Editing a nanobody against YoeB

The target was the putative mRNA interferase YoeB from Bacteroidota.

Target sequence: MSFGFTSQFKKDFKKLKSENSKLSSKVMELLFSIEDCLNRPLEGIGQPELLKGNLARCYSRRINQKHRLIYTYSSKDKIELISCYGHYSDK

Starting nanobody sequence: QVQLVESGGGLVQAGGSLKVSCAASGRTSSIFAMAWFRQAPGKEREFVSGIDRGGNTNYADSVKGRFTISRDNTKNTVSLQMDSLKPEDTAVYYCAATLLRLGEEDWNEIFVYWGQGTQVTVSS

This is the structural model for those sequences.
């Protein structure tokens, strides 16, 4: 199992770290939960949900009230991290 | 949920050798890569060497041919053998870990687990 990431995620993650290191630590906790729940993608911390519309096939987990981790499964045990700054409904 | 502890730092004469080690504990099976960074007084922290889960290694140009990174999977330990040491190698050496797959350009920004550091001092 592995986590890849987009250039957007890398930019977002850097912003989270500089803003509050607790937020980047929360992202890592979410990654552990995703790993623990590979066969159960809607279980685990952060209120995982499957997104609709232009984010179909993407999953969301809550970092805090402002920020969401957006990701997708490229295979059963390979995850692509798409973004982690802001909320998708604000865009 | 990942802890890193460095050891092996110390004082050594220029031209000498030293080995620093990093022991990982906690969720070690989730670690994709471990690396060594260093920070000299008044300077920014810089990448030294890294090793990923597949055994692929990377080195900063300033240490190539002198430093060797290795991994002992049975002990979840990563070591840095430092040969032909120079006064310019004097720094606090930090062990770091990431869960994320690396490209070569990612070494500075995606490490979130850090040790407390071990001092390496190279005297002339």
């Amino acid at each position: 199992m592995s986590f890849g990431f987009t250039s957007q995620f890398k930019k977002d993650f850097k912003k989270l770290k500089s803003e509050n290191s607790k937020l980047s630590s929360k992202v890592m906790e979410l990654l552990f939960s995703i790993e623990d729940c590979l066969n159960r993608p809607l279980e685990g911390i952060g209120q995982p949900e499957l997104l609709k519309g232009n984010l179909a096939r993407c999953y969301s987990r809550r970092i805090n009230q402002k920020h969401r981790l957006i990701y997708t499964y490229s295979s059963k045990d390979k995850i692509e991290l798409i973004s982690c700054y802001g909320h998708y409904s604000d865009k | 949920q990942v802890q890193l502890v460095e050891s092996g730092g110390g004082l050594v004469q220029a031209g000498g050798s030293l080995k620093v080690s990093c022991a990982a504990s906690g969720r070690t099976s989730s670690i994709f890569a471990m690396a060594w960074f260093r920070q000299a007084p008044g300077k920014e922290r810089e990448f030294v060497s890294g090793i990923d889960r597949g055994g692929n290694t990377n080195y900063a140009d300033s240490v190539k041919g002198r430093f060797t990174i290795s991994r002992d999977n049975t002990k979840n330990t990563v070591s840095l053998q430092m040969d032909s040491l120079k006064p310019e190698d004097t720094a606090v050496y930090y062990c770091a870990a990431t869960l994320l797959r690396l490209g070569e350009e990612d070494w500075n920004e995606i490490f979130v687990y850090w040790g407390q550091g071990t001092q390496v001092t190279v005297s002339s």

All structures here were modeled, so every effect on binding is a prediction rather than a measurement.

The first step made the binder edits S30→N and R101→P. S30 had touched target F32 and hydrogen-bonded to target E35, while R101 lay against target S2 and F3, bonding backbone to backbone with the latter. Per the model, the pair probably impaired recognition severely. No reliable pose emerged, and the starting design remained the baseline. Proline lacks an amide hydrogen and may have disrupted the backbone pairing, but this step did not separate the edits.

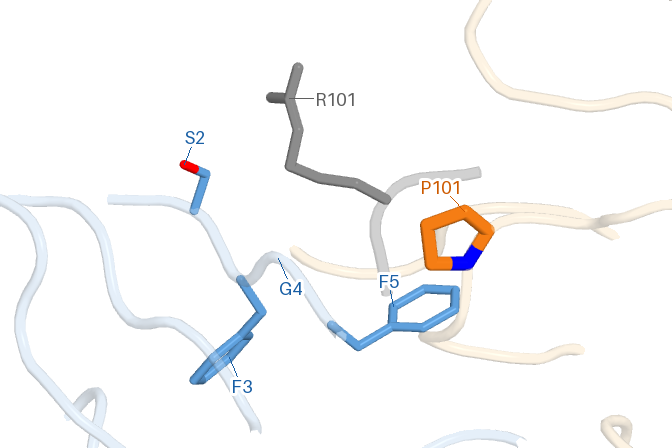
R101→P near target S2, F3, G4 and F5, with the old side chain gray, the new one orange and target residues blue. Only one of the repeated predictions is pictured each time, with dashes for its possible hydrogen bonds; the description keeps to bonds found in a majority of the models.

Next came E109→D and F111→M in the binder's CDR3 loop. E109 had formed a salt bridge with target K10, and the F111 backbone had bonded to target K17. With these edits, the nanobody was predicted to bind better, and it became the baseline. D109 packed against and bridged both target K10 and K14, and its backbone bonded to K17, which M111 only grazed. Binder Y113 lost contact with target M28. The shorter acid plausibly fitted the lysines better, although either edit could have contributed.

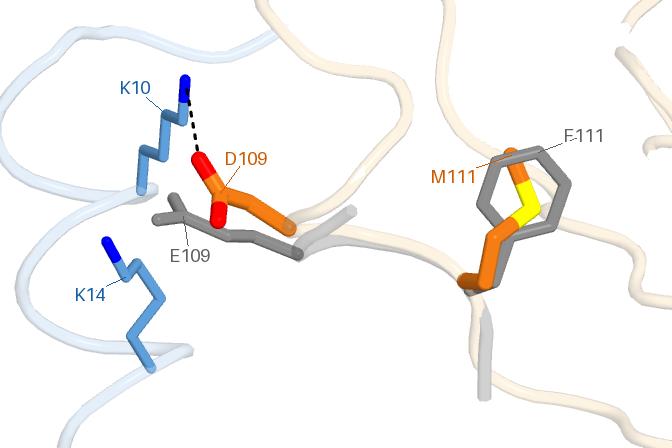
E109→D and F111→M beside target K10 and K14.

V112→M changed a residue resting on target F13 and M28. Under this edit, predicted affinity moved upward, and M112 joined the baseline. It kept both contacts and reached target L31, suggesting that a longer, flexible chain filled this hydrophobic patch better. Binder M111 gained a backbone bond to target K17 and binder Y113 regained target M28, while binder L99 and R101 lost their packing on target M28 and G4, respectively.

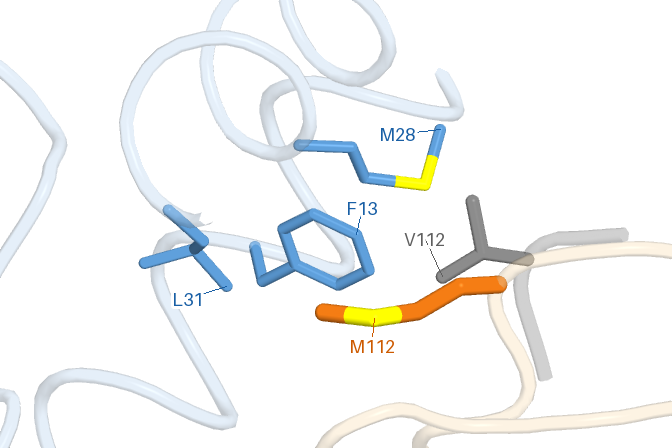
V112→M with target F13, M28 and L31.

The following step combined D106→L and I110→D. Both old residues had touched target F5, with D106 forming a salt bridge to target K10 and I110 packing against it. The model flagged affinity as sharply down. L106 found no stable partner. D110 stayed on F5 and bridged K10, but binder D109 lost its hold on that lysine, and binder R101 its packing on target F3. Moving the acid may have disturbed a well-arranged set of charges.

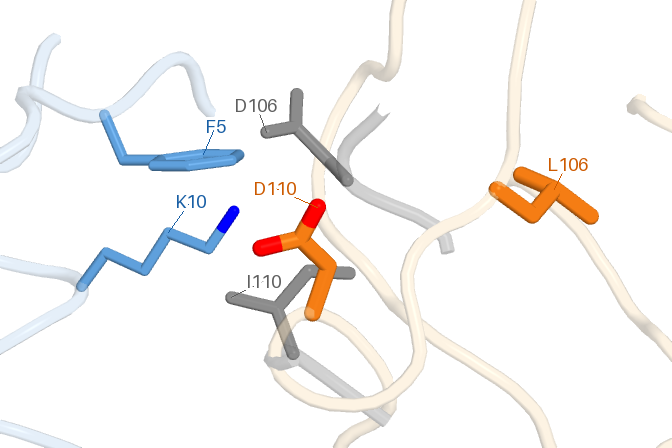
D106→L and I110→D near target F5 and K10.

D106→K then reversed the charge of that same neighbor of target F5 and K10. According to the model, recognition probably stayed about the same, and the baseline was kept. K106 made no lasting contact, so the aspartate's interactions appeared dispensable. This cast suspicion on I110→D in the previous step, though leucine at 106 was never tested alone.

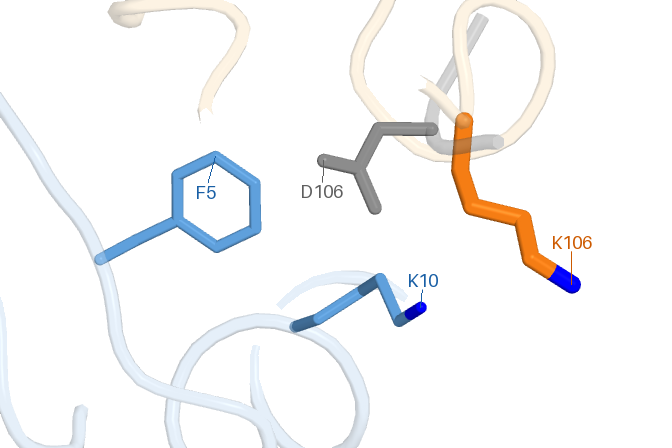
D106→K near target F5 and K10.

R101→E was paired with M112→L. R101 had hydrogen-bonded to target S2 and the F3 backbone, and M112 had touched target F13, M28 and L31. With both edits made, the nanobody was expected to bind far worse. E101 kept the hydrogen bonds and added a salt bridge to target K78. L112 fell short of L31, and binder M111 lost its bond to target K17, hinting that branched leucine fitted less well than methionine.

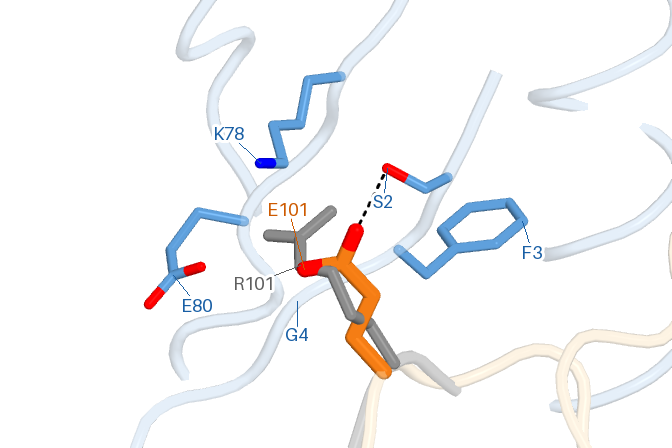
R101→E among target S2, F3, G4, K78 and E80.

R101→E was then made alone, at the same contact with target S2 and F3. Computed affinity hardly moved, and the baseline kept arginine. Glutamate again preserved the hydrogen bonds and bridged target K78, to no evident benefit. The position thus tolerated either charge, and the previous loss probably came from M112→L, alone or in combination.

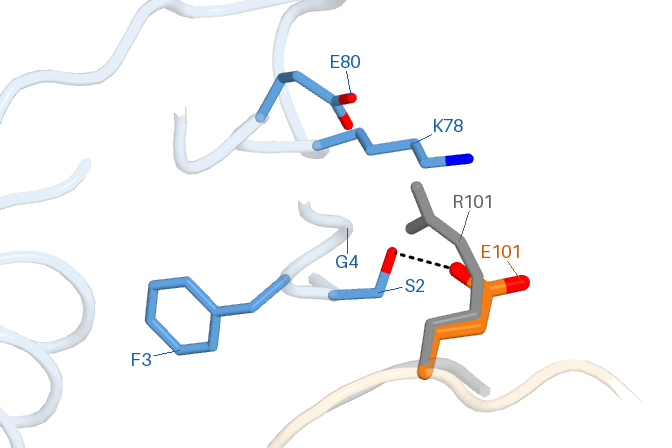
R101→E alone, with target S2, F3, G4, K78 and E80.

Another single edit, R101→P, replaced this backbone partner of target F3. The prediction marked affinity as far lower. Proline packed along target F3, G4 and F5 but made neither hydrogen bond, and binder S30 and D106 lost packing contacts. Set beside the glutamate result, this suggested that the backbone pairing with the target's strand mattered more than side-chain charge or added packing.

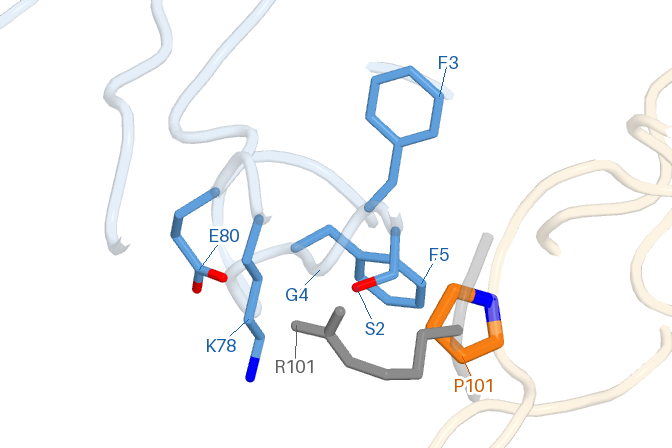
R101→P with target S2, F3, G4, F5, K78 and E80.

R101→P was also combined with D109→E, altering both the partner of target F3 and the acid held against target K10 and K14. Per the model, this probably damaged recognition greatly. The complex could not be placed with confidence, leaving no contacts to interpret, but the proline alone had already been enough for a large predicted loss.

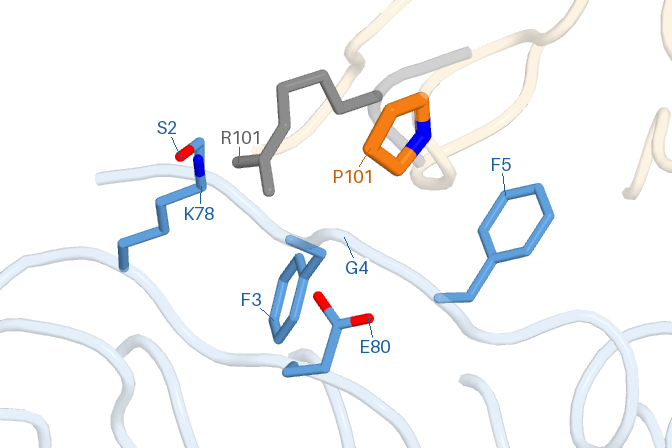
R101→P beside target S2 through F5, K78 and E80.

The next edits were R27→L in CDR1 and R53→I in CDR2. R27 had lain on target F32 and formed salt bridges with target E35 and D36, while R53 bonded to the backbone of target M1. So edited, the nanobody was predicted to bind much worse. L27 kept only the F32 contact, and I53 had no steady partner. Nonpolar side chains could not replace those polar interactions, which likely explained the loss.

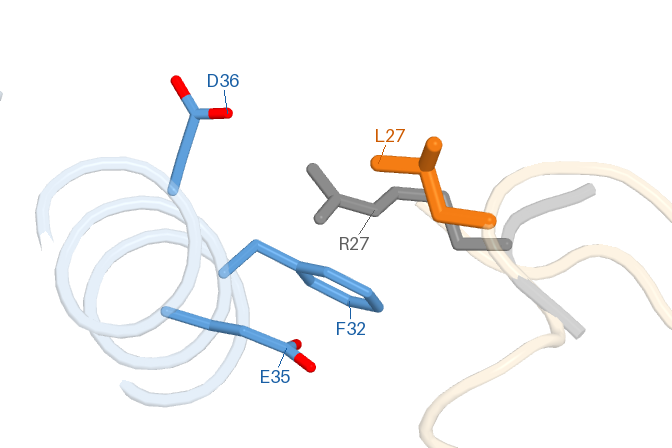
R27→L near target F32, E35 and D36.

R27→L was then joined by R101→L, changing the arginines that met target F32, E35 and D36 and target S2 and F3, respectively. Under this pair, modeled affinity fell steeply. L27 again lacked the salt bridges. L101 lost the bond to S2 but kept the backbone pairing with F3. The missing charge at 27 was the likelier cause, though it was not isolated.

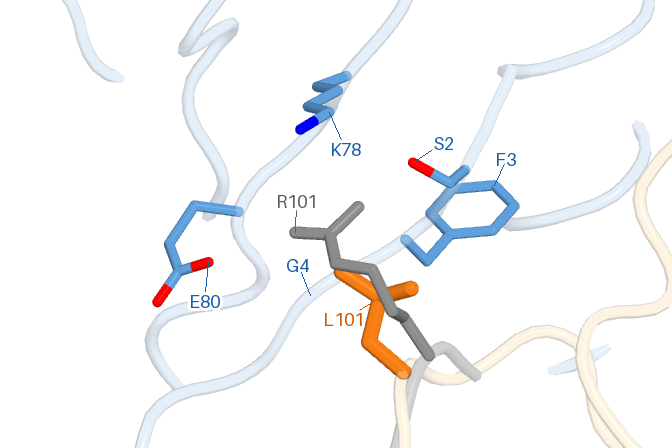
R101→L among target S2, F3, G4, K78 and E80.

L99→Y and D109→W introduced aromatic rings. L99 had rested on target L31 and F32, and D109 had bridged target K10 and K14. The model flagged a large drop in affinity. Y99 instead met target F3 and E35, hydrogen-bonding to the latter, while W109 spread over target F5, K10, F13 and K14 without salt bridges. Binder S30 and D106 lost packing, so the added bulk may have shifted the nanobody while also costing it charge pairing.

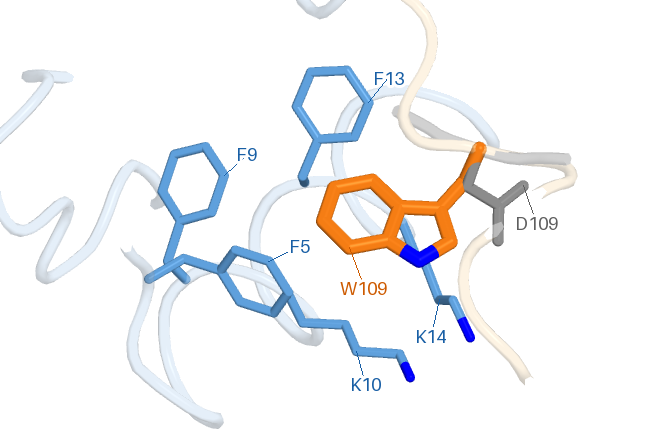
D109→W with target F5, F9, K10, F13 and K14, the old binder overlaid on the new pose.

R53→D and D109→E altered the partners of target M1 and of target K10 and K14. In the model, these edits probably impaired recognition. D53 lost the bond to M1, and E109 kept both salt bridges but no longer packed against the lysines. Either loss could have been responsible.

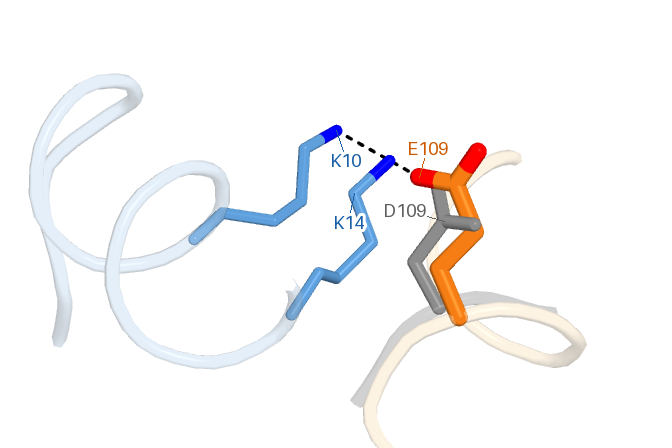
D109→E beside target K10 and K14.

R27→K kept a positive charge facing target F32, E35 and D36. With this edit, the nanobody was expected to bind worse. Lysine retained F32 and the bridge to D36 but missed E35. Arginine's broad guanidinium group apparently spanned the two acids in a way that a single amino group could not.

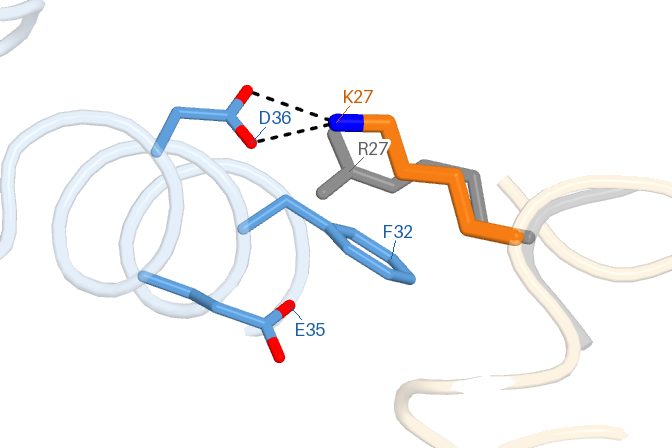
R27→K near target F32, E35 and D36.

R27→L was next paired with Y113→R. Both old residues had touched target F32, with R27 also bridging target E35 and D36 and Y113 covering target M28. Predicted affinity moved far downward. No dependable pose was found, so any explanation is tentative, but the pair removed a charge beside acids and added one beside hydrophobic residues.

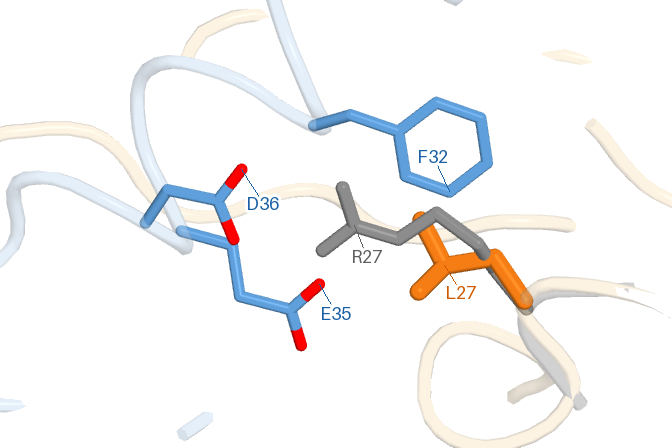
R27→L with target F32, E35 and D36, the variant overlaid on the earlier pose.

E105→D shortened a residue that only brushed target K10. The model registered affinity as essentially flat, and the baseline stood. D105 was just as peripheral, which probably explained why its length mattered little.

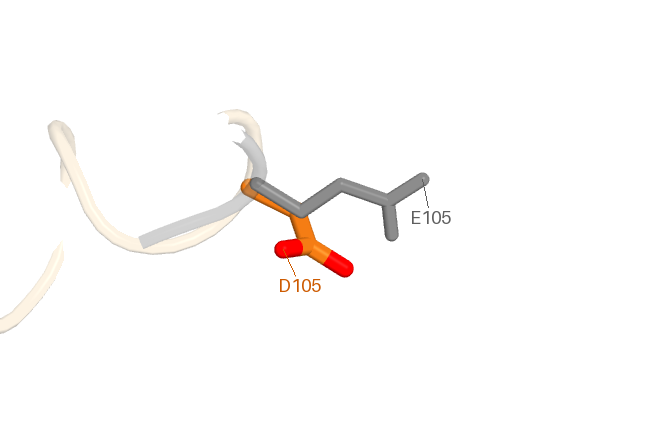
E105→D, with no target residue close enough to be drawn.

S30→G and L100→E followed. S30 had contacted target F32 and E35, and L100 had packed against target F3 and F5. Per the model, the edits probably weakened recognition a great deal. There was no trustworthy pose to inspect. Glycine removed a hydrogen-bonding hydroxyl and glutamate brought charge to an aromatic patch, and either might have been costly.

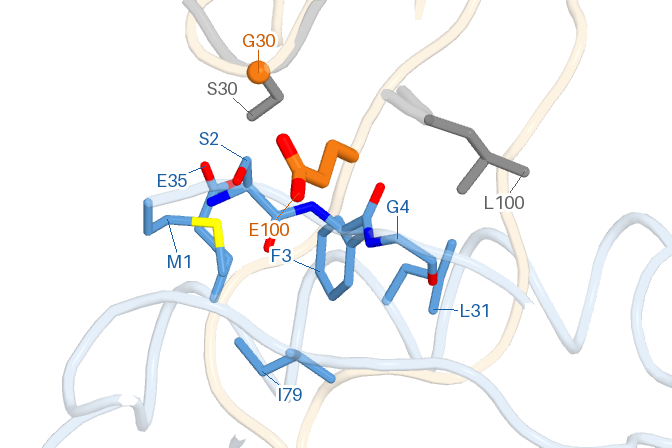
S30→G and L100→E near target M1 through G4, L31, E35 and I79, the variant overlaid on the earlier pose.

L100→Q and L102→V replaced one leucine lying on target F3 and F5 and another that grazed F5. With these changes, the nanobody was predicted to bind far worse. Q100 kept only F5, and V102 had no stable contact. Binder D106 lost target F5 and K10, and binder L99 traded target L31 for M28. Poorer hydrophobic coverage of the target's strand was a plausible cause.

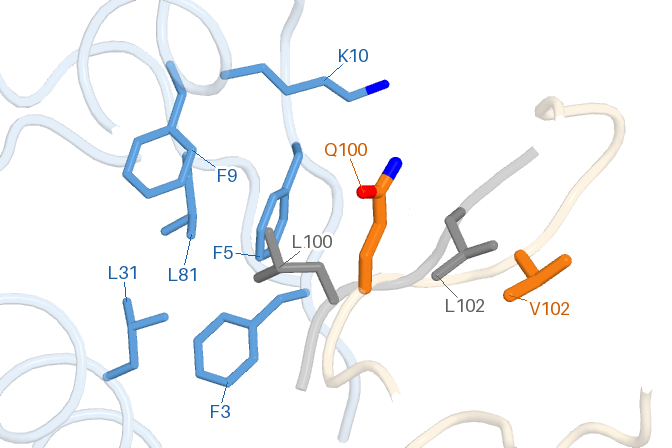
L100→Q and L102→V with target F3, F5, F9, K10, L31 and L81.

L102→I and I110→L exchanged side chains for their isomers. L102 had scarcely reached target F5, whereas I110 packed against target F5 and K10. Under these edits, computed affinity rose, and both entered the baseline. I102 now packed on F5, L110 kept its predecessor's contacts, and the backbone of binder E105 gained a hydrogen bond to target K10. A closer fit with unchanged chemistry probably helped, though neither edit could be credited alone.

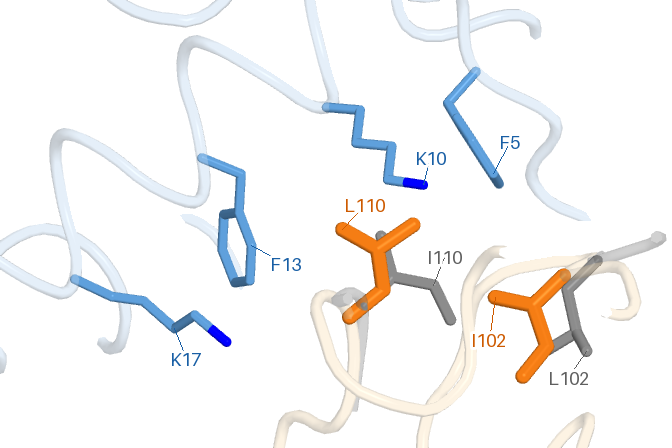
L102→I and I110→L with target F5, K10, F13 and K17.

That baseline was the best design overall. It carried E109→D, F111→M, V112→M, L102→I and I110→L, had a confidently modeled interface, and was predicted to bind far better than the starting nanobody.

Final sequence: QVQLVESGGGLVQAGGSLKVSCAASGRTSSIFAMAWFRQAPGKEREFVSGIDRGGNTNYADSVKGRFTISRDNTKNTVSLQMDSLKPEDTAVYYCAATLLRIGEEDWNDLMMYWGQGTQVTVSS

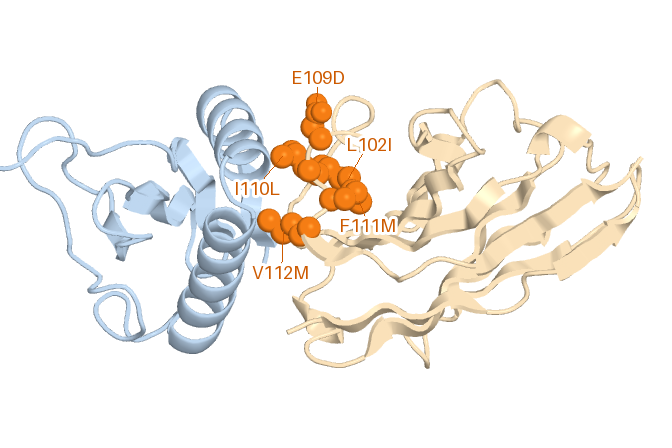
The final complex, with the target pale blue, the binder pale orange and side chains that differ from the start as orange spheres.

For this target, the predictions favored hydrophobic packing flanked by matched charges. The favored binder had L100, I102 and L110 against target F5, L99 on target L31 and F32, a flexible M112 over target F13 and M28, and Y113 on target M28 and F32. On one flank, binder R27 engaged target E35 and D36, with binder S30 also bonding to E35. On the other, a short acid at binder 109 met target K10 and K14. Binder R53 held the backbone of target M1, and binder position 101 accepted either charge while its backbone paired with target F3.

The predictions most clearly disfavored proline at binder 101 and the replacement of R27, even by lysine. Less certainly, because the edits came in pairs, they argued against polar residues at binder 100, 110 and 113, leucine at 112, and large aromatics at 99 and 109.